# Antibody Fv design against a Mesoaciditogaceae chorismate mutase

The starting design was an antibody Fv modelled across a largely helical face of chorismate mutase from Mesoaciditogaceae. All structures and binding effects described here were computed, and none was measured.

Target sequence: MKSLKAIRGAIFVDEDTPEEIKRRTLQLMEKIYTANSMGDEEVVAVVFSVTKGIRSFNPATAFRESGHDLPLMCLQEADFEGAPLMVVRVMILANSEKSVNVYENGALSLKNGGRK

Starting design: VH: QVQLTESGPGLVAPSQSLSITCTVSGFSLTDDEVHWVRQPPGKGLEWLVVIWEDGDTYYNSALKSRLSISKDNSKSQVFLKMNSLQTDDTAMYYCARYSDDYYWGQGTTLTVSS VL: DIELTQSPATLSVTPGDSVSLSCRASQSFPFFLHWYQQKSHESPRLLIKYKEFLNSGIPSRFSGSGSGTDFTLSINSVETEDFGMYFCQQTMKVPFTFGGGTKLEIK

This is the structural model for those sequences.
Amino acid sequence: MKSLKAIRGAIFVDEDTPEEIKRRTLQLMEKIYTANSMGDEEVVAVVFSVTKGIRSFNPATAFRESGHDLPLMCLQEADFEGAPLMVVRVMILANSEKSVNVYENGALSLKNGGRK
Amino acid sequence: QVQLTESGPGLVAPSQSLSITCTVSGFSLTDDEVHWVRQPPGKGLEWLVVIWEDGDTYYNSALKSRLSISKDNSKSQVFLKMNSLQTDDTAMYYCARYSDDYYWGQGTTLTVSS
Amino acid sequence: DIELTQSPATLSVTPGDSVSLSCRASQSFPFFLHWYQQKSHESPRLLIKYKEFLNSGIPSRFSGSGSGTDFTLSINSVETEDFGMYFCQQTMKVPFTFGGGTKLEIK
């Protein structure tokens, strides 16, 4: 049975350009949707965050412009010593039977708490 | 580097069963999913099934009663099994990984003929 | 299931021509449409991801566009190496269906 879940994901981007950020954001969201057998109708809200190295484009804008009419927000991650510079993260609040967290383009190194 | 390699029996008689293996390298089956797709000679591509990293699966509903997918994470192998083979199951069978960049194997041919 | 209908089934052109290939979906979905090229006896080669993003190593004469249910692959100035089959695929929801293909052949 579906219930409300918080599903997390992260993806490294290779460079800070609008095209790269858009492409990687869509890559991350594609994997999350398919791994959790979801569509927009199950999604309550989507919160993106970006690390310090990402300034050229907003992942939330990329997702909205791709045709998704959902509550979206993008946050700046806190800039701690040793934090990665080129990461887009997302948390999705959705009605799902699964809660599969997704890590793409090298972001497996950032995995914590989603799967043991 | 990511590689997927399909292997199978080549020729099988109608009504029999087959098992096709996808051997992967350059990634772990605990981290990424594997899909199967087939292509009859001179025809289009038909998506068959996925097995996700957590072992969950989804089958093409038209073939679900005859298909089974499994994997052995430690051997880096994914197994596609199909029962009650018919001549129209003759096709090239591909395994593919859709995470990061999309990677396809070279395919393996299955011929179903008496 | 999301059904994808490609047209035309065959497109005959002369090298140097510019062409457009159509893929129509049975329902609207945002971005999760991809284009492949396939030459005889080869596995499919990804050209375009997410409707419009050129895959690494693909010549810039290829481009993708579309909205709603209608998607287009464009080839500006076809080269002899471009002849072959072209497929669209959606990855919005399983099953990840393909279009029936368009054959691009020399006139």

Binder residues are marked VH or VL, and numbering is sequential along each chain, without an antibody scheme.

The Fv straddled two adjacent charges on one target helix. Target E30 accepted hydrogen bonds from VH Y102 and VL H34, Y50 and T91, while target K31 formed salt bridges with VH D32, E33 and E53. Aromatic side chains lay along the helix, from VL F53 at target E19, K22 and R23 to VH W52 at target T34 and A35.

## VH D to A at position 31; VH Y to P at position 102

Predicted affinity fell sharply relative to the starting design. VH D31 had rested against target L108, and VH Y102 had hydrogen-bonded to target E30. Proline cannot donate that bond and may distort CDR-H3, but the mutant could not be placed reliably, so its contacts were unknown.

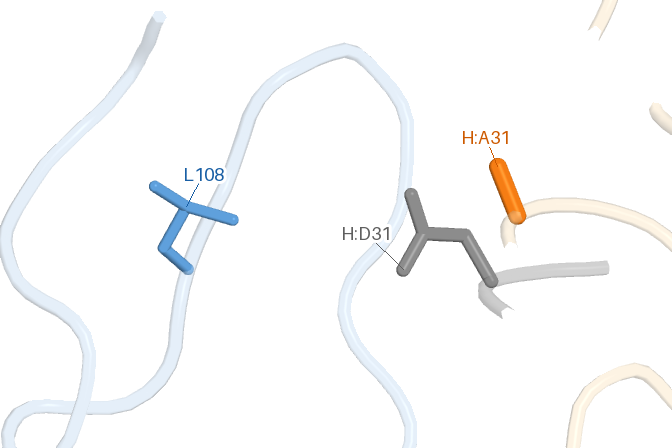
VH D to A at position 31 near target L108, with the old side chain gray, the new one orange and target residues blue. In every panel, a dashed line is a polar contact in that particular model; a bond that most other predictions lack is treated as absent in the text.

## VL F to Y at position 32; VL F to L at position 53

The calculation strongly disfavored this pair. VL F32 had packed against target M29 and E30, and VL F53 against target E19, K22 and R23. No dependable complex emerged; the added hydroxyl may have been hard to bury, or leucine may have covered too little surface.

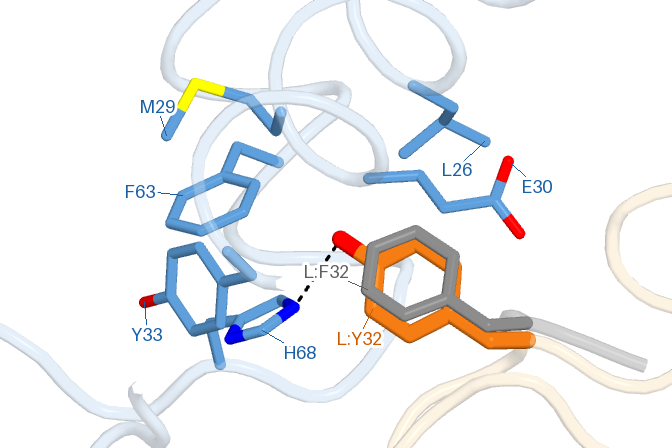
VL F to Y at position 32 among target L26, M29, E30 and Y33.

## VH S to I at position 99; VL H to L at position 34

The predicted effect was large and negative. VH S99 had hydrogen-bonded to target K31 and E104, and VL H34 to target E30. Hydrocarbon side chains would deprive those charges of polar partners, which may be why the mutant had no clear binding mode.

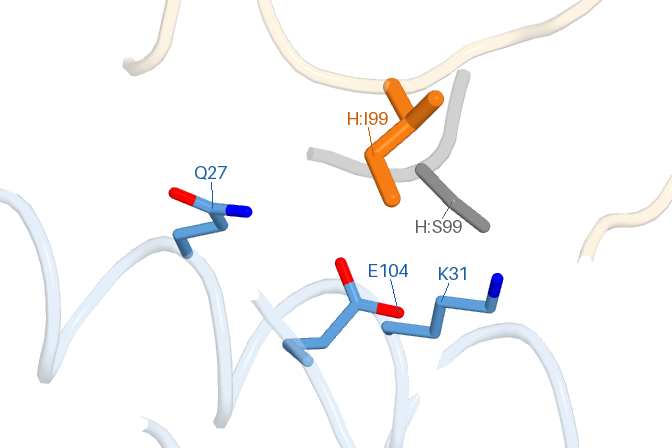
VH S to I at position 99 near target Q27, K31 and E104.

## VL F to Y at positions 32 and 53

Predicted affinity dropped steeply, and the placement became uncertain. The rings that had met target M29 and E30 and the patch around target K22 were both retained, each gaining only a hydroxyl. At least one site apparently lacked room or a partner for that group.

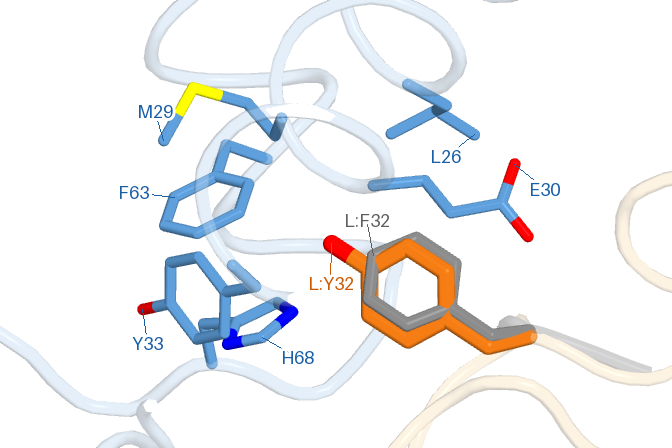
VL F to Y at position 32 beside target M29, E30, F63 and H68.

## VH S to A at position 99; VL F to R at position 32

This mutant was heavily disfavored and gave no trustworthy structure. Alanine removed the VH hydroxyl that had bonded to target K31 and E104. Arginine might seem a match for target E30, but VL F32 had supplied nonpolar packing there and on target M29, a role a flexible cation probably fills poorly.

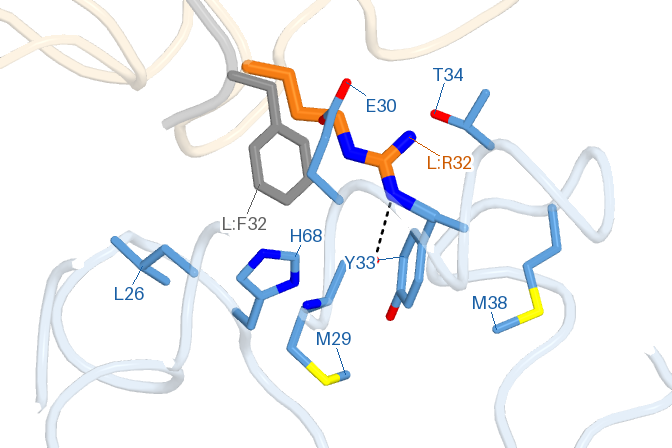
VL F to R at position 32 among target M29, E30, Y33 and T34.

## VH Y to N at position 58; VL M to Y at position 92

Predicted affinity rose, and this mutant became the current lead. VL M92 had only grazed target M38, whereas VL Y92 packed against target Y33 and G39 and hydrogen-bonded to the backbone of target D40. Tyrosine offers both a flat face and a polar tip, which plausibly suits this junction of helix and loop.

VH N58 brushed target T34 and S37, where VH Y58 had made no lasting contact. Elsewhere, VH W52 gained packing on target K31, while VH D31 left target L108 and VH D100 lost its backbone bond to target E104. Neither mutation was tested alone.

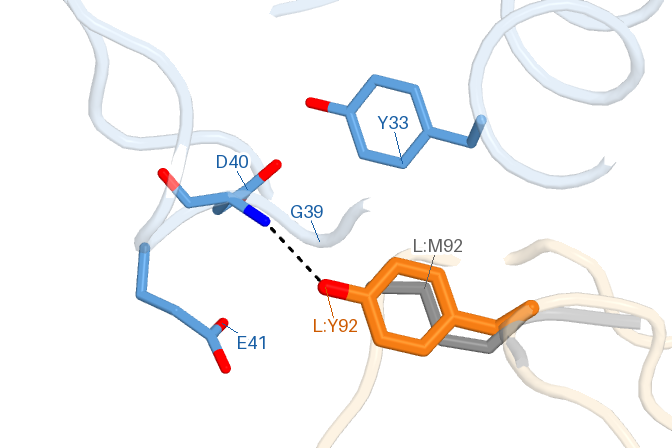
VL M to Y at position 92 beside target Y33, G39, D40 and E41.

## VH S to V at position 99; VL Y to D at position 92

Against the current lead, the predicted effect was strongly negative. Valine could not keep the bond from VH S99 to target K31. Aspartate gave up the VL Y92 ring and would bring negative charge near target D40 and E41, although without a reliable complex that repulsion remained conjecture.

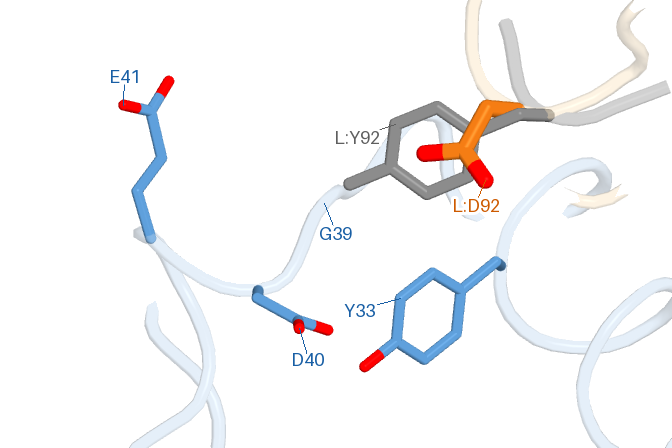
VL Y to D at position 92 beside target Y33, G39, D40 and E41.

## VH S to I at position 99; VH Y to V at position 102

A large fall in predicted affinity followed, with no settled binding mode. VH S99 had bonded to target K31, and VH Y102 to target E30. Losing both hydroxyls probably left CDR-H3 poorly matched to these charges.

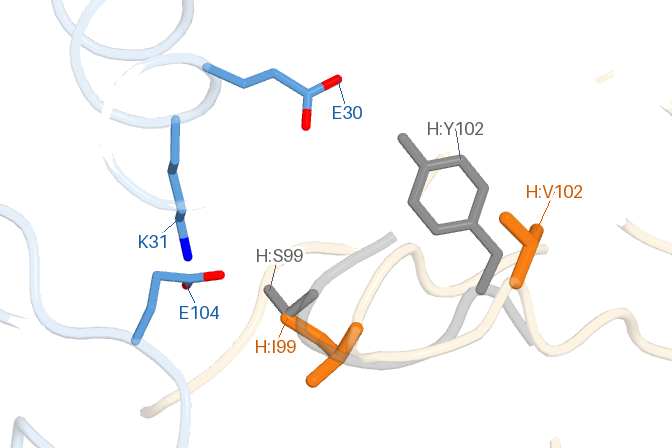
VH S to I at position 99 and Y to V at position 102, overlaid on the earlier design's pose near target E30, K31 and E104.

## VH D to N at position 100; VL L to F at position 54

The calculation disfavored this mutant. In the current lead, VH D100 only skimmed target R24, Q27 and E104. VH N100 made backbone hydrogen bonds to target Q27 and E104 and bonded to the backbone of target N105. Neither residue at VL position 54 engaged the target steadily. These contacts did not explain the decline.

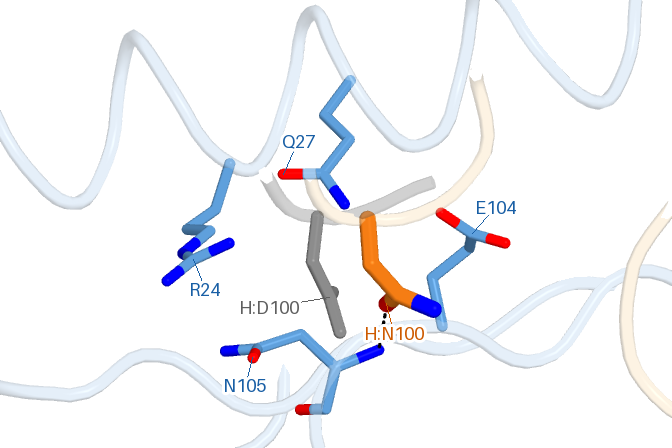
VH D to N at position 100 near target R24, Q27, E104 and N105.

## VH D to H at position 31; VL P to Q at position 30

Predicted affinity fell far below that of the current lead. There, VH D31 formed a salt bridge with target K116, and VL P30 rested on target H68. Histidine removed the negative charge and glutamine may have loosened CDR-L1, but the model was too uncertain to show new contacts.

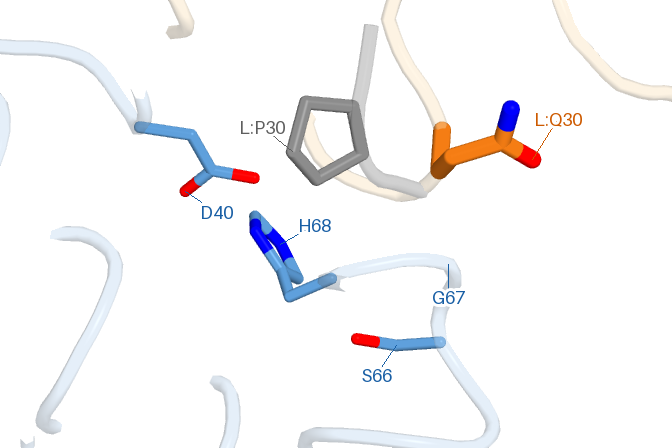
VL P to Q at position 30 near target D40, S66, G67 and H68.

## VL F to S at position 32; VL F to L at position 53

These mutations were strongly disfavored and left the Fv without a convincing placement. VL F32 had covered target M29, E30 and Y33, and VL F53 had covered target E19, K22 and R23. Shrinking both side chains likely cost packing along the helix.

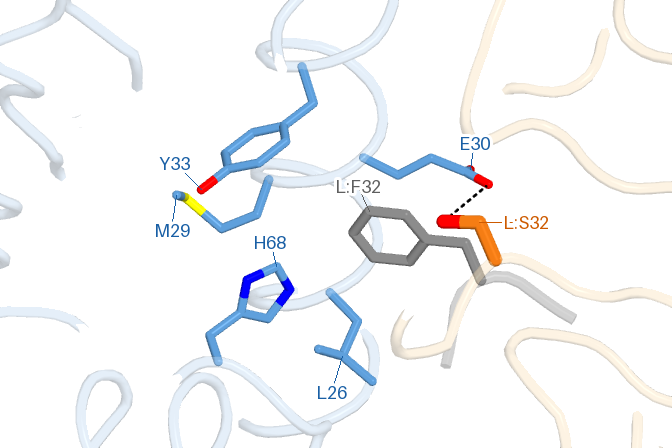
VL F to S at position 32 among target L26, M29, E30 and Y33.

## VH D to S at position 100; VL Y to L at position 92

The predicted effect was severely negative, and new contacts could not be assigned. VH D100 had touched the target only lightly, whereas VL Y92 had engaged target Y33, G39 and the D40 backbone. Leucine lacks both ring and hydroxyl, a plausible cost, though the VH mutation may also have contributed.

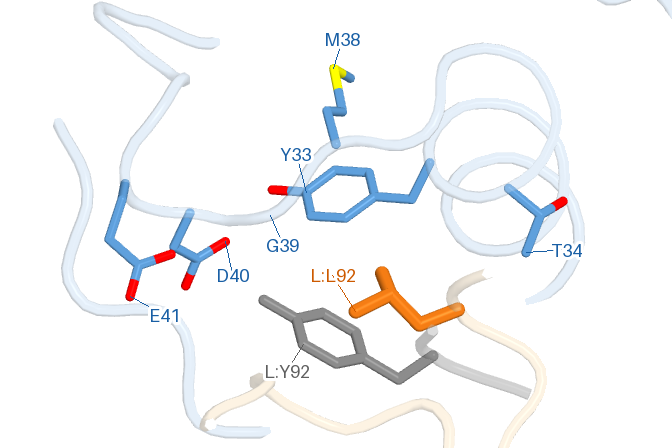
VL Y to L at position 92 beside target Y33, M38, G39 and D40.

## VH W to H at position 52; VL Y to V at position 50

Predicted affinity plunged. VH W52 had spanned target K31, T34 and A35, while VL Y50 had lain over target L26, Q27 and E30, hydrogen-bonding to the last. Both replacements offer less surface, and valine has no hydroxyl, which may explain why no credible complex formed.

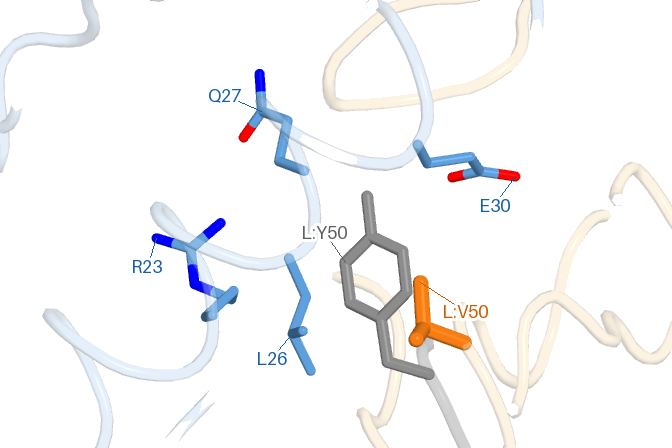
VL Y to V at position 50 near target R23, L26, Q27 and E30.

## VH S to R at position 99; VL Y to M at position 50

This pair was strongly disfavored by the calculation. VH R99 exchanged serine's bond to target K31 for packing and a salt bridge with target E104. VL M50 still covered target L26, Q27 and E30 but lost the hydrogen bond.

The Fv also shifted, separating VH W52 from target K31 and VL F32 from target M29. The new salt bridge apparently could not offset the disruption around the central charges.

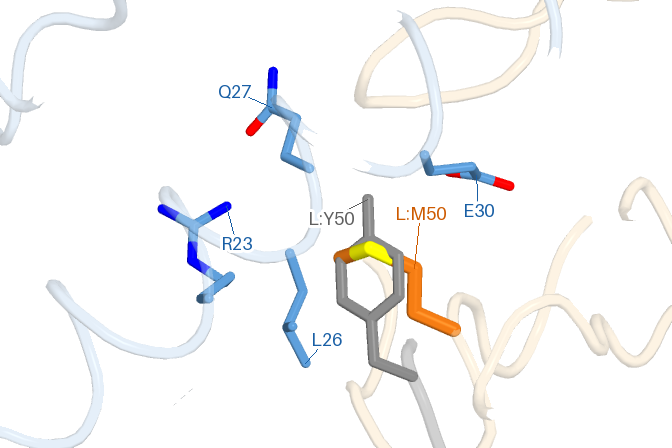
VL Y to M at position 50 near target R23, L26, Q27 and E30.

## VL P to Y at position 30; VL V to F at position 94

Predicted affinity rose sharply, and both mutations joined the current lead. Where VL P30 had met only target H68, VL Y30 packed against target D40, G67 and H68 and hydrogen-bonded to that aspartate. VL F94 reached target S37, whereas valine had made no persistent contact.

Nearby, VL F31 gained target M29, E30 and F63, while VL F32 lost target M29. The larger rings probably helped by extending the interface onto the target's loops, though their separate contributions were unresolved.

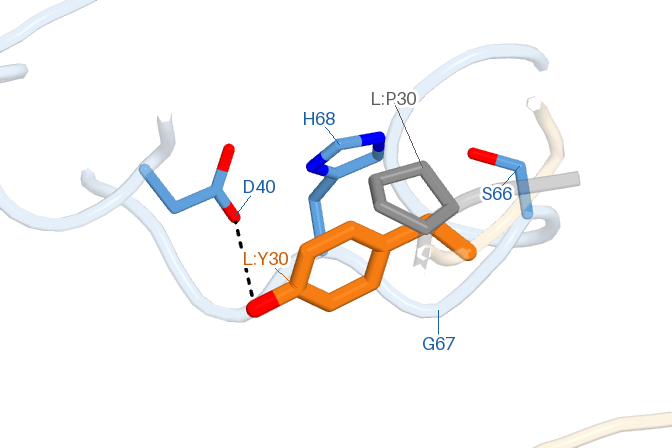
VL P to Y at position 30 near target D40, S66, G67 and H68.

## VH Y to V at position 102; VL F to V at position 53

Here the predicted effect was negative. VH V102 lost tyrosine's bond to target E30 and found no stable substitute. VL V53 touched only target R23, where phenylalanine had also covered target E19, K22 and L26.

VL E52 gained a salt bridge with target K22, and VL Y30 gained target S66 but lost its bond to target D40. VL F31 also lost target M29 and E30. The gains seemingly did not repay the lost bonds and packing.

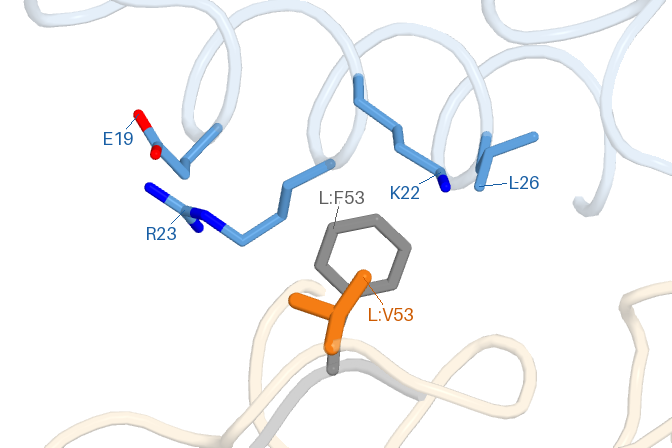
VL F to V at position 53 near target E19, K22, R23 and L26.

## VL Y to K at position 50; VL F to Y at position 96

The calculation heavily disfavored this mutant and left its orientation unresolved. Lysine could in principle pair with target E30, but it lacks the ring that VL Y50 laid over target L26 and Q27. The hydroxyl added at VL position 96 may also have disturbed packing on target T34.

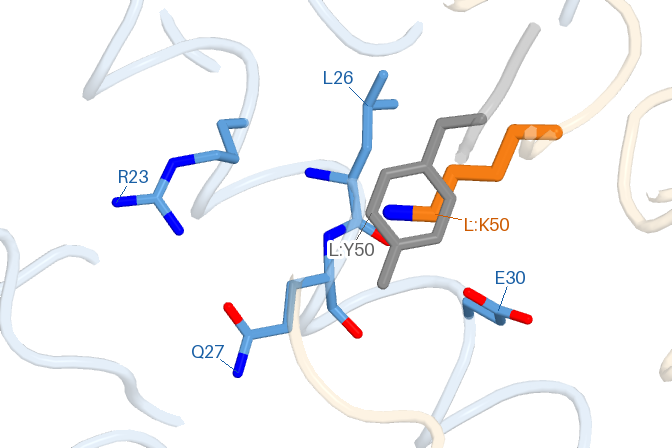
VL Y to K at position 50 near target R23, L26, Q27 and E30.

## VL F to M at positions 31 and 96

The predicted effect was positive, making this mutant the current lead. VL M31 kept target L26 and S66 but gave up target M29, E30, F63 and H68. VL M96 stayed on target T34. VL F94 moved from target S37 to T34, and VL K49 stopped packing on target R23.

The contacts alone did not explain the gain, although flexible methionines may have eased a tight fit.

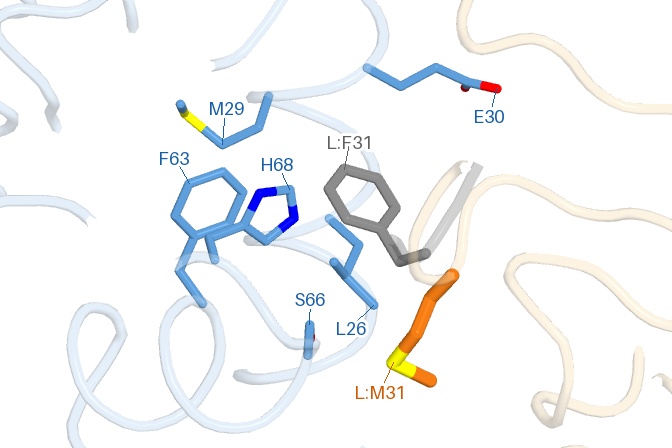
VL F to M at position 31 among target L26, M29, F63 and S66.

## The resulting design

That last mutant was the best overall, with a confidently modelled interface and predicted affinity far above the start. It carried VH N58 and VL Y30, M31, Y92, F94 and M96. In its model, VH N58 hydrogen-bonded to target S37, and VL K93 formed a salt bridge with target E41.

Final sequence: VH: QVQLTESGPGLVAPSQSLSITCTVSGFSLTDDEVHWVRQPPGKGLEWLVVIWEDGDTNYNSALKSRLSISKDNSKSQVFLKMNSLQTDDTAMYYCARYSDDYYWGQGTTLTVSS VL: DIELTQSPATLSVTPGDSVSLSCRASQSFYMFLHWYQQKSHESPRLLIKYKEFLNSGIPSRFSGSGSGTDFTLSINSVETEDFGMYFCQQTYKFPMTFGGGTKLEIK

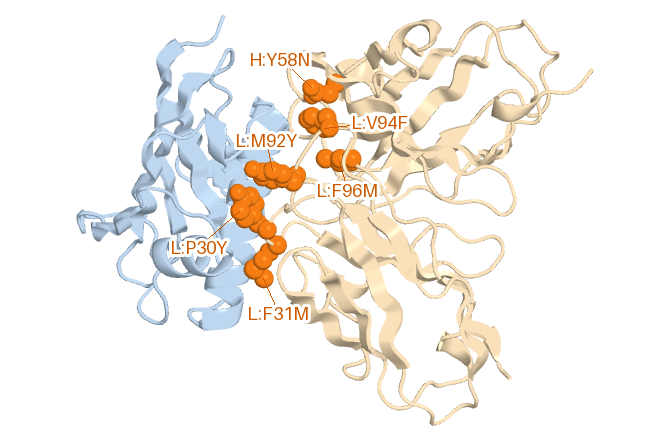
The final complex, with the target pale blue, the binder pale orange and side chains that differ from the start as orange spheres.

## What this target wants from a binder

The predictions favored keeping polar partners around the central charges: VH Y102 and VL H34, Y50 and T91 for target E30, and the small hydroxyl of VH S99 with acidic VH E33 and E53 for target K31. They also favored retaining aromatic cover along the helix from VH W52 and VL F32, Y50 and F53.

Predicted gains came with tyrosines at VL positions 30 and 92, which combined packing with hydrogen bonds to target D40, accompanied by VL F94 and VH N58. Bigger was not always favored, since a methionine pair surpassed phenylalanines at VL positions 31 and 96.

The calculations argued against removing hydrogen-bond donors around target E30, replacing VH S99, altering VL F32 or F53, or stripping the ring from VL Y92. Every mutant carried two mutations, so these preferences for single positions remain inferences.